The starting design was a 64-residue minibinder that laid a five-stranded sheet across helices of its target, a DUF5753 domain-containing protein from Actinomycetes. All structures and binding effects described here, however plausible, are predictions and not measurements.

Target sequence: MERAGLRRAQEERLPLYERTSRFRVYSSWLIPGLIQTRAYTTAALCAIRERRGLVDDVEAAVAIRMQRQRLLHTGERRFAFLIEESVLRSGIGGSETMAEQLAHLLAISSLANVSVGVVPMRPDRVRWPVESFWIFDVSEVNVELVSGFLTVTQPGEIAMYAQAFGELTEHAVYGAAARALISSAAGSLD

Starting binder sequence: MSYEMFALRARRASVEELFSKMEILSIEAQDKNYKEFRARYDGKNYTVHYLYRKTKAVAMFLEV

Backbone model:
Amino acid sequence: MERAGLRRAQEERLPLYERTSRFRVYSSWLIPGLIQTRAYTTAALCAIRERRGLVDDVEAAVAIRMQRQRLLHTGERRFAFLIEESVLRSGIGGSETMAEQLAHLLAISSLANVSVGVVPMRPDRVRWPVESFWIFDVSEVNVELVSGFLTVTQPGEIAMYAQAFGELTEHAVYGAAARALISSAAGSLD
Amino acid sequence: MSYEMFALRARRASVEELFSKMEILSIEAQDKNYKEFRARYDGKNYTVHYLYRKTKAVAMFLEV
């Protein structure tokens, strides 16, 4: 159980994000926090609070997460997001919230410093998801676990995550093909 | 680069009525349920990311 609460957890990560020039983010179950809408973030943090029995201020944590997203537009940072297709079809927050989130994802994917790859659902896949992870430059990897939160700083281990990200990138689609998957997911919300 | 983005969620017809008041400059992409276009409205240029279903729609406006 996270003792610091949702707000403090968000605040503690900000310095890392501010000093990072290149983000590589792989998500297999939620839209990455940096590219979430307010409504999606609220739904996700409310669910985490309920499951973990936390006493906290979801609205404060949401505000901090929204403020952090300015990093997409300031400085000379580059972002590569890899998102499993199943995440696009997850109805967190309900269909209106999800439709807005998918439209936001389409808009974010048009930014020059942002790459959005979608990993299509396939039955014969050899590189399947093990965990979601965030790679910060070549300095650190963060992984949320059921039992805790993993910070990886050993170069050999970071290299393993970088290799996994590269392999997942080879399975992903980009551009028009990625937009088609995102819009297809939105169409299925009716 | 600094930019502003905002969302409009409404009935599809209402969103499309707003589009009729804009000057459409170009169509950038189109798929089932999605259009991306550049437009001018009230002296400002936007890239519009339009995601629509039968009766409901979302338009994301990115000021350029």

In the middle of the interface, binder L51 rested on target L102, A103, L106, S183 and A186. Binder M5, Y34, H49, V58 and M60 covered the surrounding stretch from target A99 to A107. Around the edges, binder Y3 touched H73 and L111, R9 met E96 and E100, and D31 lay against A180, while K56 and R53 formed salt bridges with target E96 and D190. Each variant was compared with the parent sequence, the best design up to that point. Replacements always refer to the binder.

With D31N + R53L, predicted affinity was lower. Binder D31, on the second strand, had touched target A180, and R53, in a loop, had paired with D190. Both charges were removed, and the variant could not be placed reliably on the target. Losing the salt bridge was a possible cause, but the two replacements could not be separated.

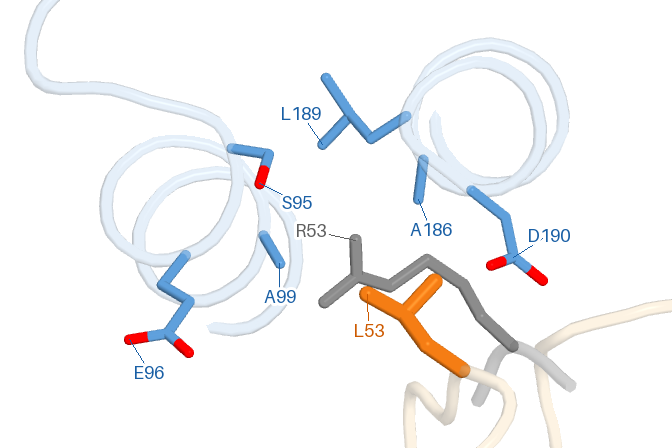
Binder R53L near target E96, A186, L189 and D190, with the old side chain in gray, the new one in orange and target residues in blue. Each close-up shows one of several predicted models, with close polar atoms joined by dashes; the text counts only contacts that most of the models share.

N33V + M60K was predicted to impair binding. In the binder's loop, V33 settled against target S183 and G187, which asparagine had only grazed. On the fifth strand, K60 kept methionine's contacts with A103 and H104 and added a hydrogen bond to H104. These gains may have been outweighed by placing a charge against a partly nonpolar surface, or by binder L51 losing touch with S183.

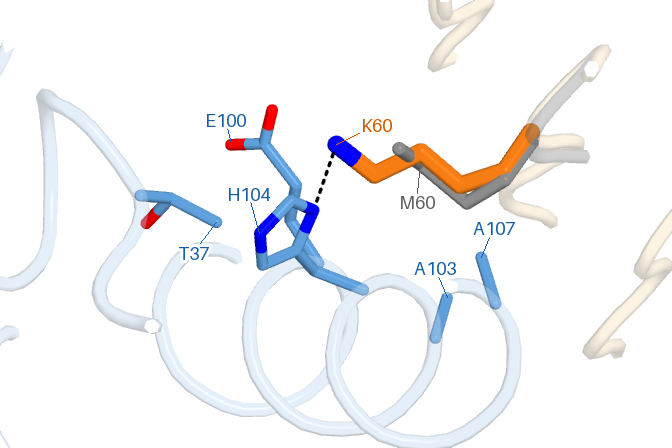
Binder M60K beside target E100, A103, H104 and A107.

Predicted affinity decreased with Y34G. The tyrosine, on the binder's third strand, had packed against target L106, whereas glycine made no lasting contact. Small gains elsewhere, including binder A29 against R179, did not compensate. The replacement probably uncovered a hydrophobic patch, and glycine also tends to destabilize strands.

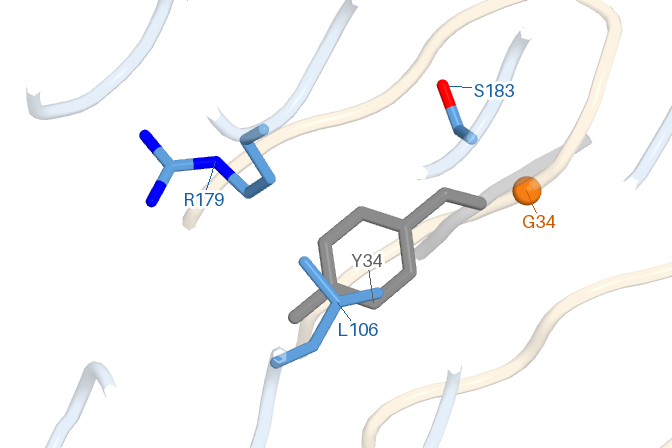
Binder Y34G with target L106, R179 and S183.

For R53I + K56N, predicted affinity was lower than for the parent sequence. Binder I53 found nonpolar partners in target A99, A186 and L189 but gave up the salt bridge to D190. N56, shorter than lysine and uncharged, no longer engaged E96. The new packing apparently did not make up for removing both positive charges from this acidic edge.

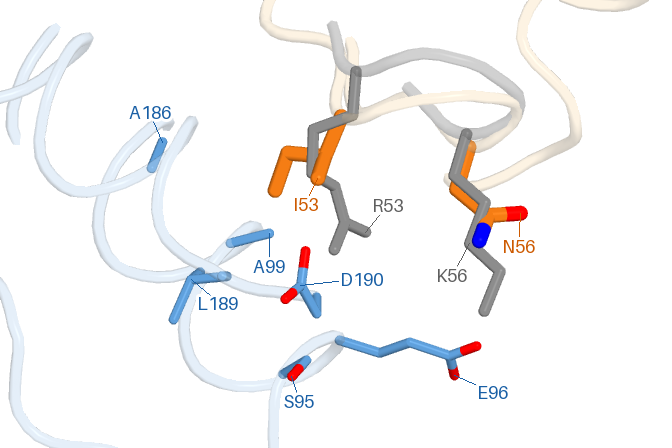
Binder R53I + K56N among target E96, A99, A186, L189 and D190.

E36D + L51V was predicted to impair binding, and no dependable bound structure emerged. Binder E36 had only brushed target S110 and R179, while L51, on the fourth strand, had spanned the helices carrying L106 and A186. Valine's shorter reach at this central position was the likelier cause, although it was not tested alone.

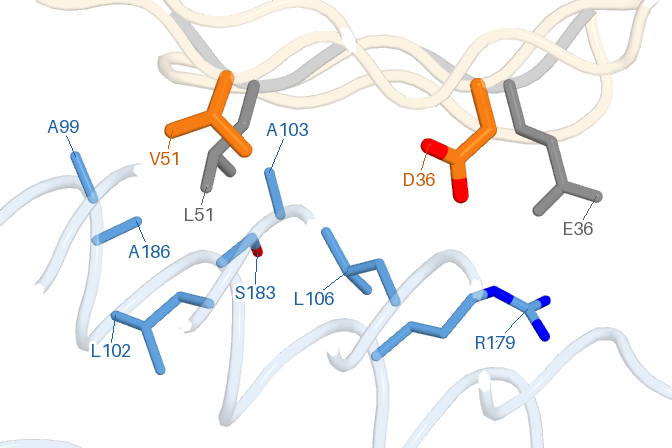
Binder E36D + L51V with target L102, A103, L106, R179, S183 and A186.

With D31E, predicted affinity was higher. Binder D31 had simply rested on target A180, but glutamate lay along A176 and R179 and formed a salt bridge with the arginine. The charge was unchanged, so the extra methylene probably helped by bringing it within reach of a partner. Nearby, binder A29 also came against R179. This variant became the parent sequence.

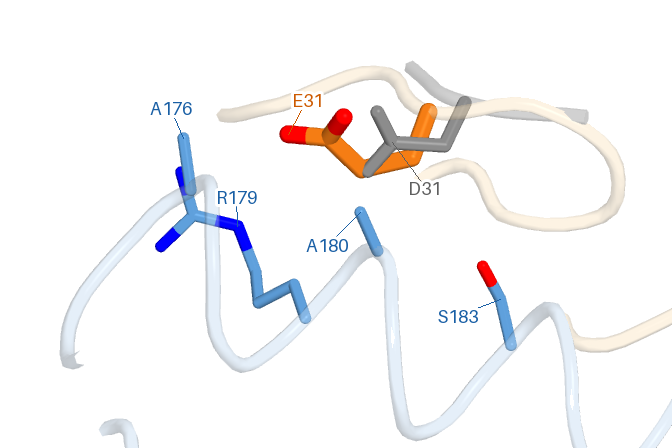
Binder D31E facing target A176, R179, A180 and S183.

E31F decreased predicted affinity sharply. Binder E31 had packed on target A176 and paired with R179, and with phenylalanine in its place the binding mode became uncertain. A rigid, uncharged ring could not form that salt bridge and may have been too bulky for the site.

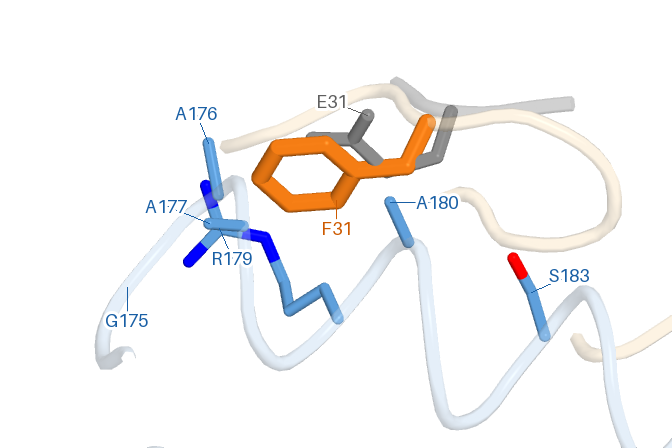
Binder E31F, overlaid on the parent's pose, near target A176, R179, A180 and S183.

Predicted affinity was also much lower with E31A. The binder's alanine only skimmed target A180 and S183, leaving behind glutamate's contacts with A176 and R179. Since a small nonpolar side chain fared poorly too, bulk alone was unlikely to explain the phenylalanine result. The position seemed to need both reach and negative charge.

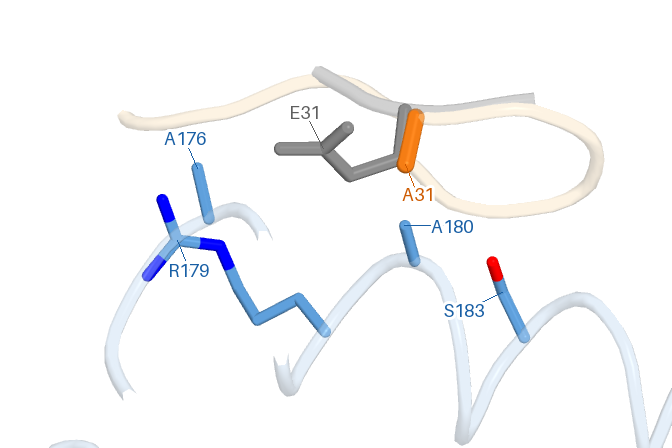
Binder E31A with target A176, R179, A180 and S183.

R9Q + H49F was predicted to improve binding. On the binder's first strand, Q9 kept arginine's hydrogen bond to the backbone of target E96 and packed on that residue instead of E100. On the fourth strand, F49 retained histidine's contacts with L106 and A107 and extended to S110. A more hydrophobic ring plausibly suited this surface, though the credit belonged to the pair. Elsewhere, the backbone of binder M1 gained a hydrogen bond to H73, and R53 lost a salt bridge it had made to E96 in the parent. Both replacements joined D31E in the new parent sequence.

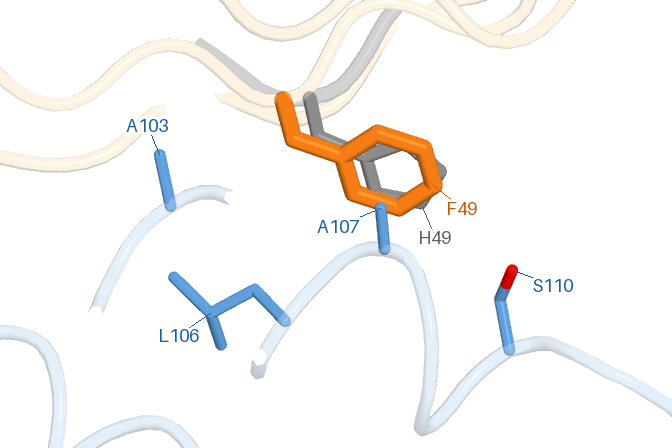
Binder H49F over target A103, L106, A107 and S110.

Predicted affinity decreased for N33H + L62Q. Binder H33 leaned on target S183 and G187, as valine had, while Q62, on the fifth strand, lost leucine's faint contact with S110 and L111. The binder also lost the hold of M1 on H73 and a hydrogen bond from the K32 backbone to S183. Again, fuller contact at position 33 came without an overall gain, though either replacement could have been responsible.

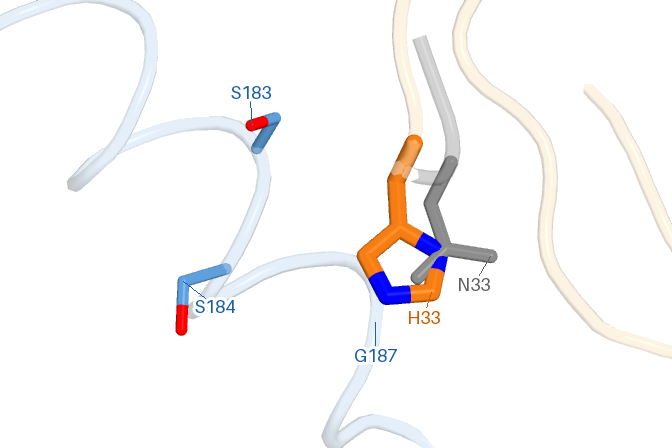
Binder N33H next to target S183, S184 and G187.

F49L was predicted to impair binding severely. The binder's leucine still touched target L106 and A107 but fell short of S110, and binder M1 and A7 came away from H73 and E100. Hydrophobicity alone was evidently insufficient here. The broad, flat ring probably covered the helix surface in a way that a branched chain could not.

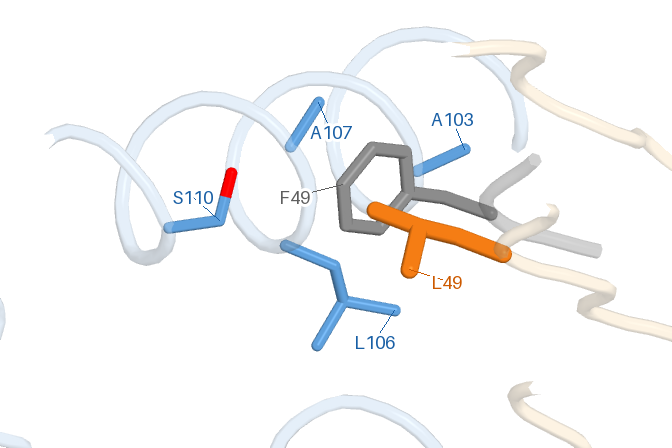
Binder F49L against target A103, L106, A107 and S110.

With K56N + V58F, predicted affinity was far lower, and there was no trustworthy arrangement of the complex. Both positions lay on the binder's fifth strand, where K56 had paired with target E96 and V58 had fitted against A99 and A103. Such small target residues let a sheet approach closely, so phenylalanine may have wedged the surfaces apart. The loss of lysine's charge could also have contributed.

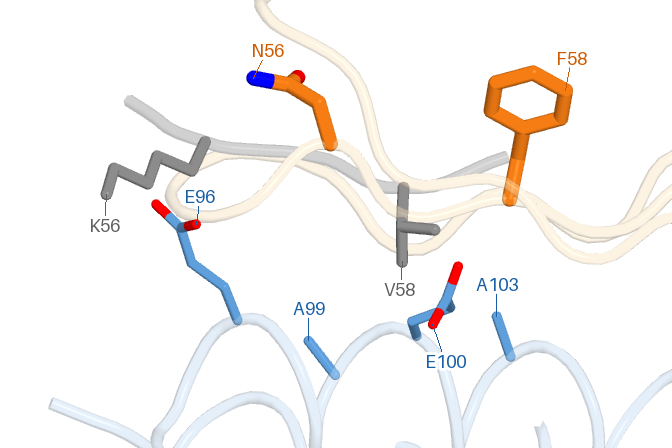
Binder K56N + V58F near target E96, A99, E100 and A103.

A large decrease in predicted affinity followed F49M + M60N. Binder M49 touched only target A107, giving up L106 and S110, while N60 left methionine's place on A103 and H104 for A107. Trading a ring for a flexible chain, and a long nonpolar chain for a short polar one, probably left the helix poorly covered.

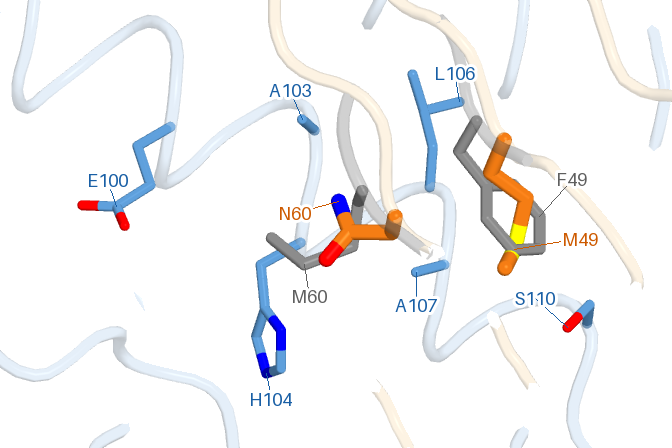
Binder F49M + M60N along target A103, H104, L106, A107 and S110.

Y34H lowered predicted affinity. The binder's histidine preserved the contacts with target L106 and S183 that tyrosine made in this parent, and added R179. However, binder A29 slipped off R179 and M1 off H73. The local contacts did not explain the decrease, but a smaller, more polar ring may have shielded L106 less well.

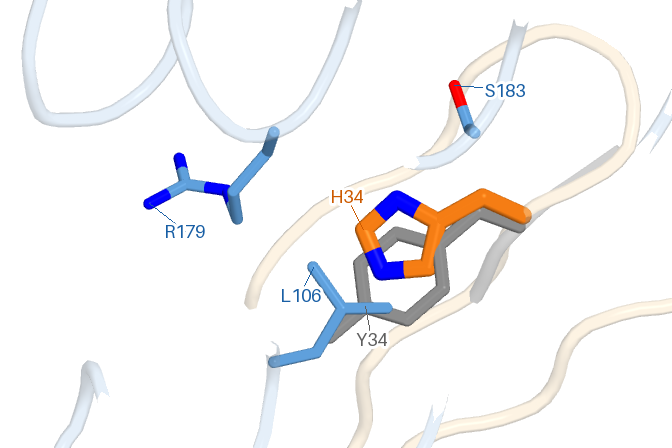
Binder Y34H beside target L106, R179 and S183.

Y34R + E36L was predicted to impair binding greatly, and the model gave no convincing placement of the binder. Its third strand lost both the ring that had covered target L106 and S183 and an acid at the fringe of R179. Together the replacements made the strand more positive near that target arginine, so repulsion may have added to poorer packing.

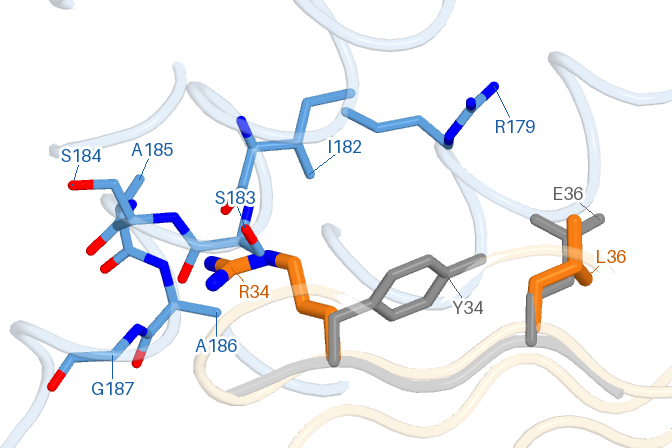
Binder Y34R + E36L, overlaid on the parent's pose, near target R179, I182, S183 and A186.

Predicted affinity was lower with M5Y. On the binder's first strand, tyrosine kept methionine's contact with target A107 and reached H104 as well. Binder E31 regained a salt bridge to R179 that was absent in this parent, while M1 lost H73. With gains and losses mixed, the cause was unclear, though the stiffer side chain may have shifted how the sheet sat.

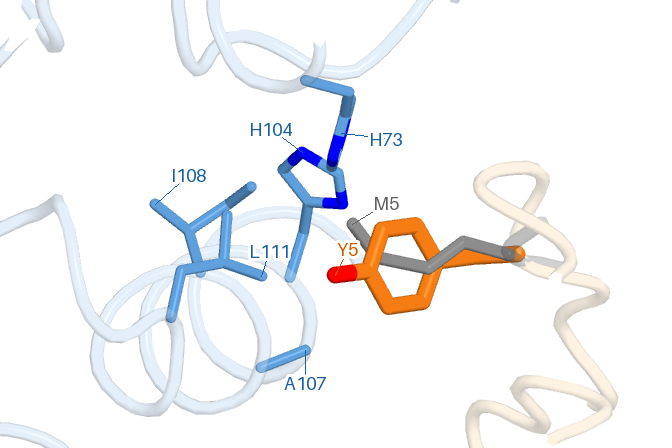
Binder M5Y among target H73, H104, A107, I108 and L111.

For E36A + F49I, predicted affinity decreased steeply. Binder A36 lost glutamate's marginal contact with target R179. I49 packed on A103, L106 and A107 but, like leucine and methionine, missed S110. That pattern pointed toward the lost ring, although a contribution from E36A could not be excluded.

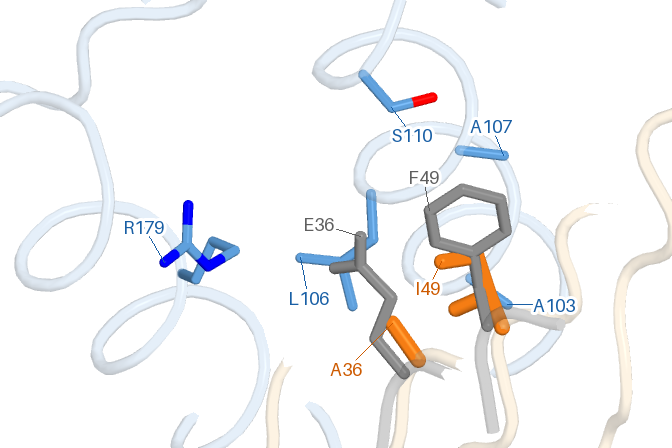
Binder E36A + F49I with target A103, L106, A107, S110 and R179.

S2A + A29V was predicted to impair binding. Binder residue 2 still only grazed target H73, and V29, on the second strand, packed on R179 as alanine had. Those contacts offered no explanation. The binder did lose the backbone hydrogen bonds from M1 to H73 and from K32 to S183, suggesting a small shift in fit.

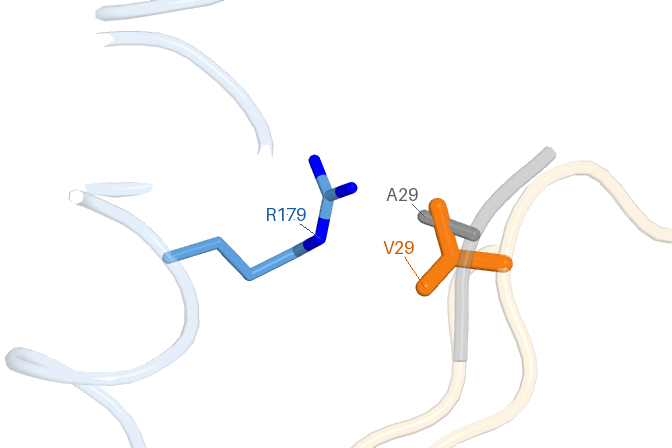
Binder A29V against target R179.

The best design overall carried R9Q + D31E + H49F. Its predicted affinity was much higher than that of the starting design, and its interface was modelled with confidence.

Final binder sequence: MSYEMFALQARRASVEELFSKMEILSIEAQEKNYKEFRARYDGKNYTVFYLYRKTKAVAMFLEV

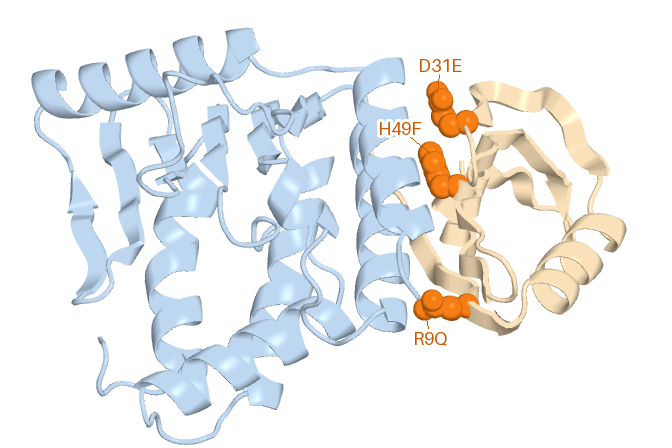
The final complex, with the target in pale blue, the binder in pale orange and the side chains that differ from the start as orange spheres.

Taken together, the predictions favored a close-fitting, largely nonpolar sheet over target A103, L106 and A107. The clearest preferences were for aromatic rings on the binder: phenylalanine at 49, reaching S110, and tyrosine at 34, covering L106 and S183. Flexible methionine was preferred to tyrosine at 5. Leucine at 51, valine at 58 and methionine at 60 completed the core, though the evidence for them came only from paired replacements.

At the rim, the predictions favored glutamate at binder position 31, beside target R179, even though their salt bridge came and went between models. The best design also had glutamine at 9 and lysine at 56 engaging target E96, kept arginine at 53 against G187 and L189, and held H73 with its N-terminus. The predictions argued against aliphatic side chains at 49, a small or more polar residue at 34, and a short or nonpolar one at 31. More tentatively, they discouraged bulk at 58, shortening 51, polar residues at 60 and removing the positive charges at 53 and 56. Extra contacts were not enough in themselves, and the favored side chains matched the target in shape, reach and charge.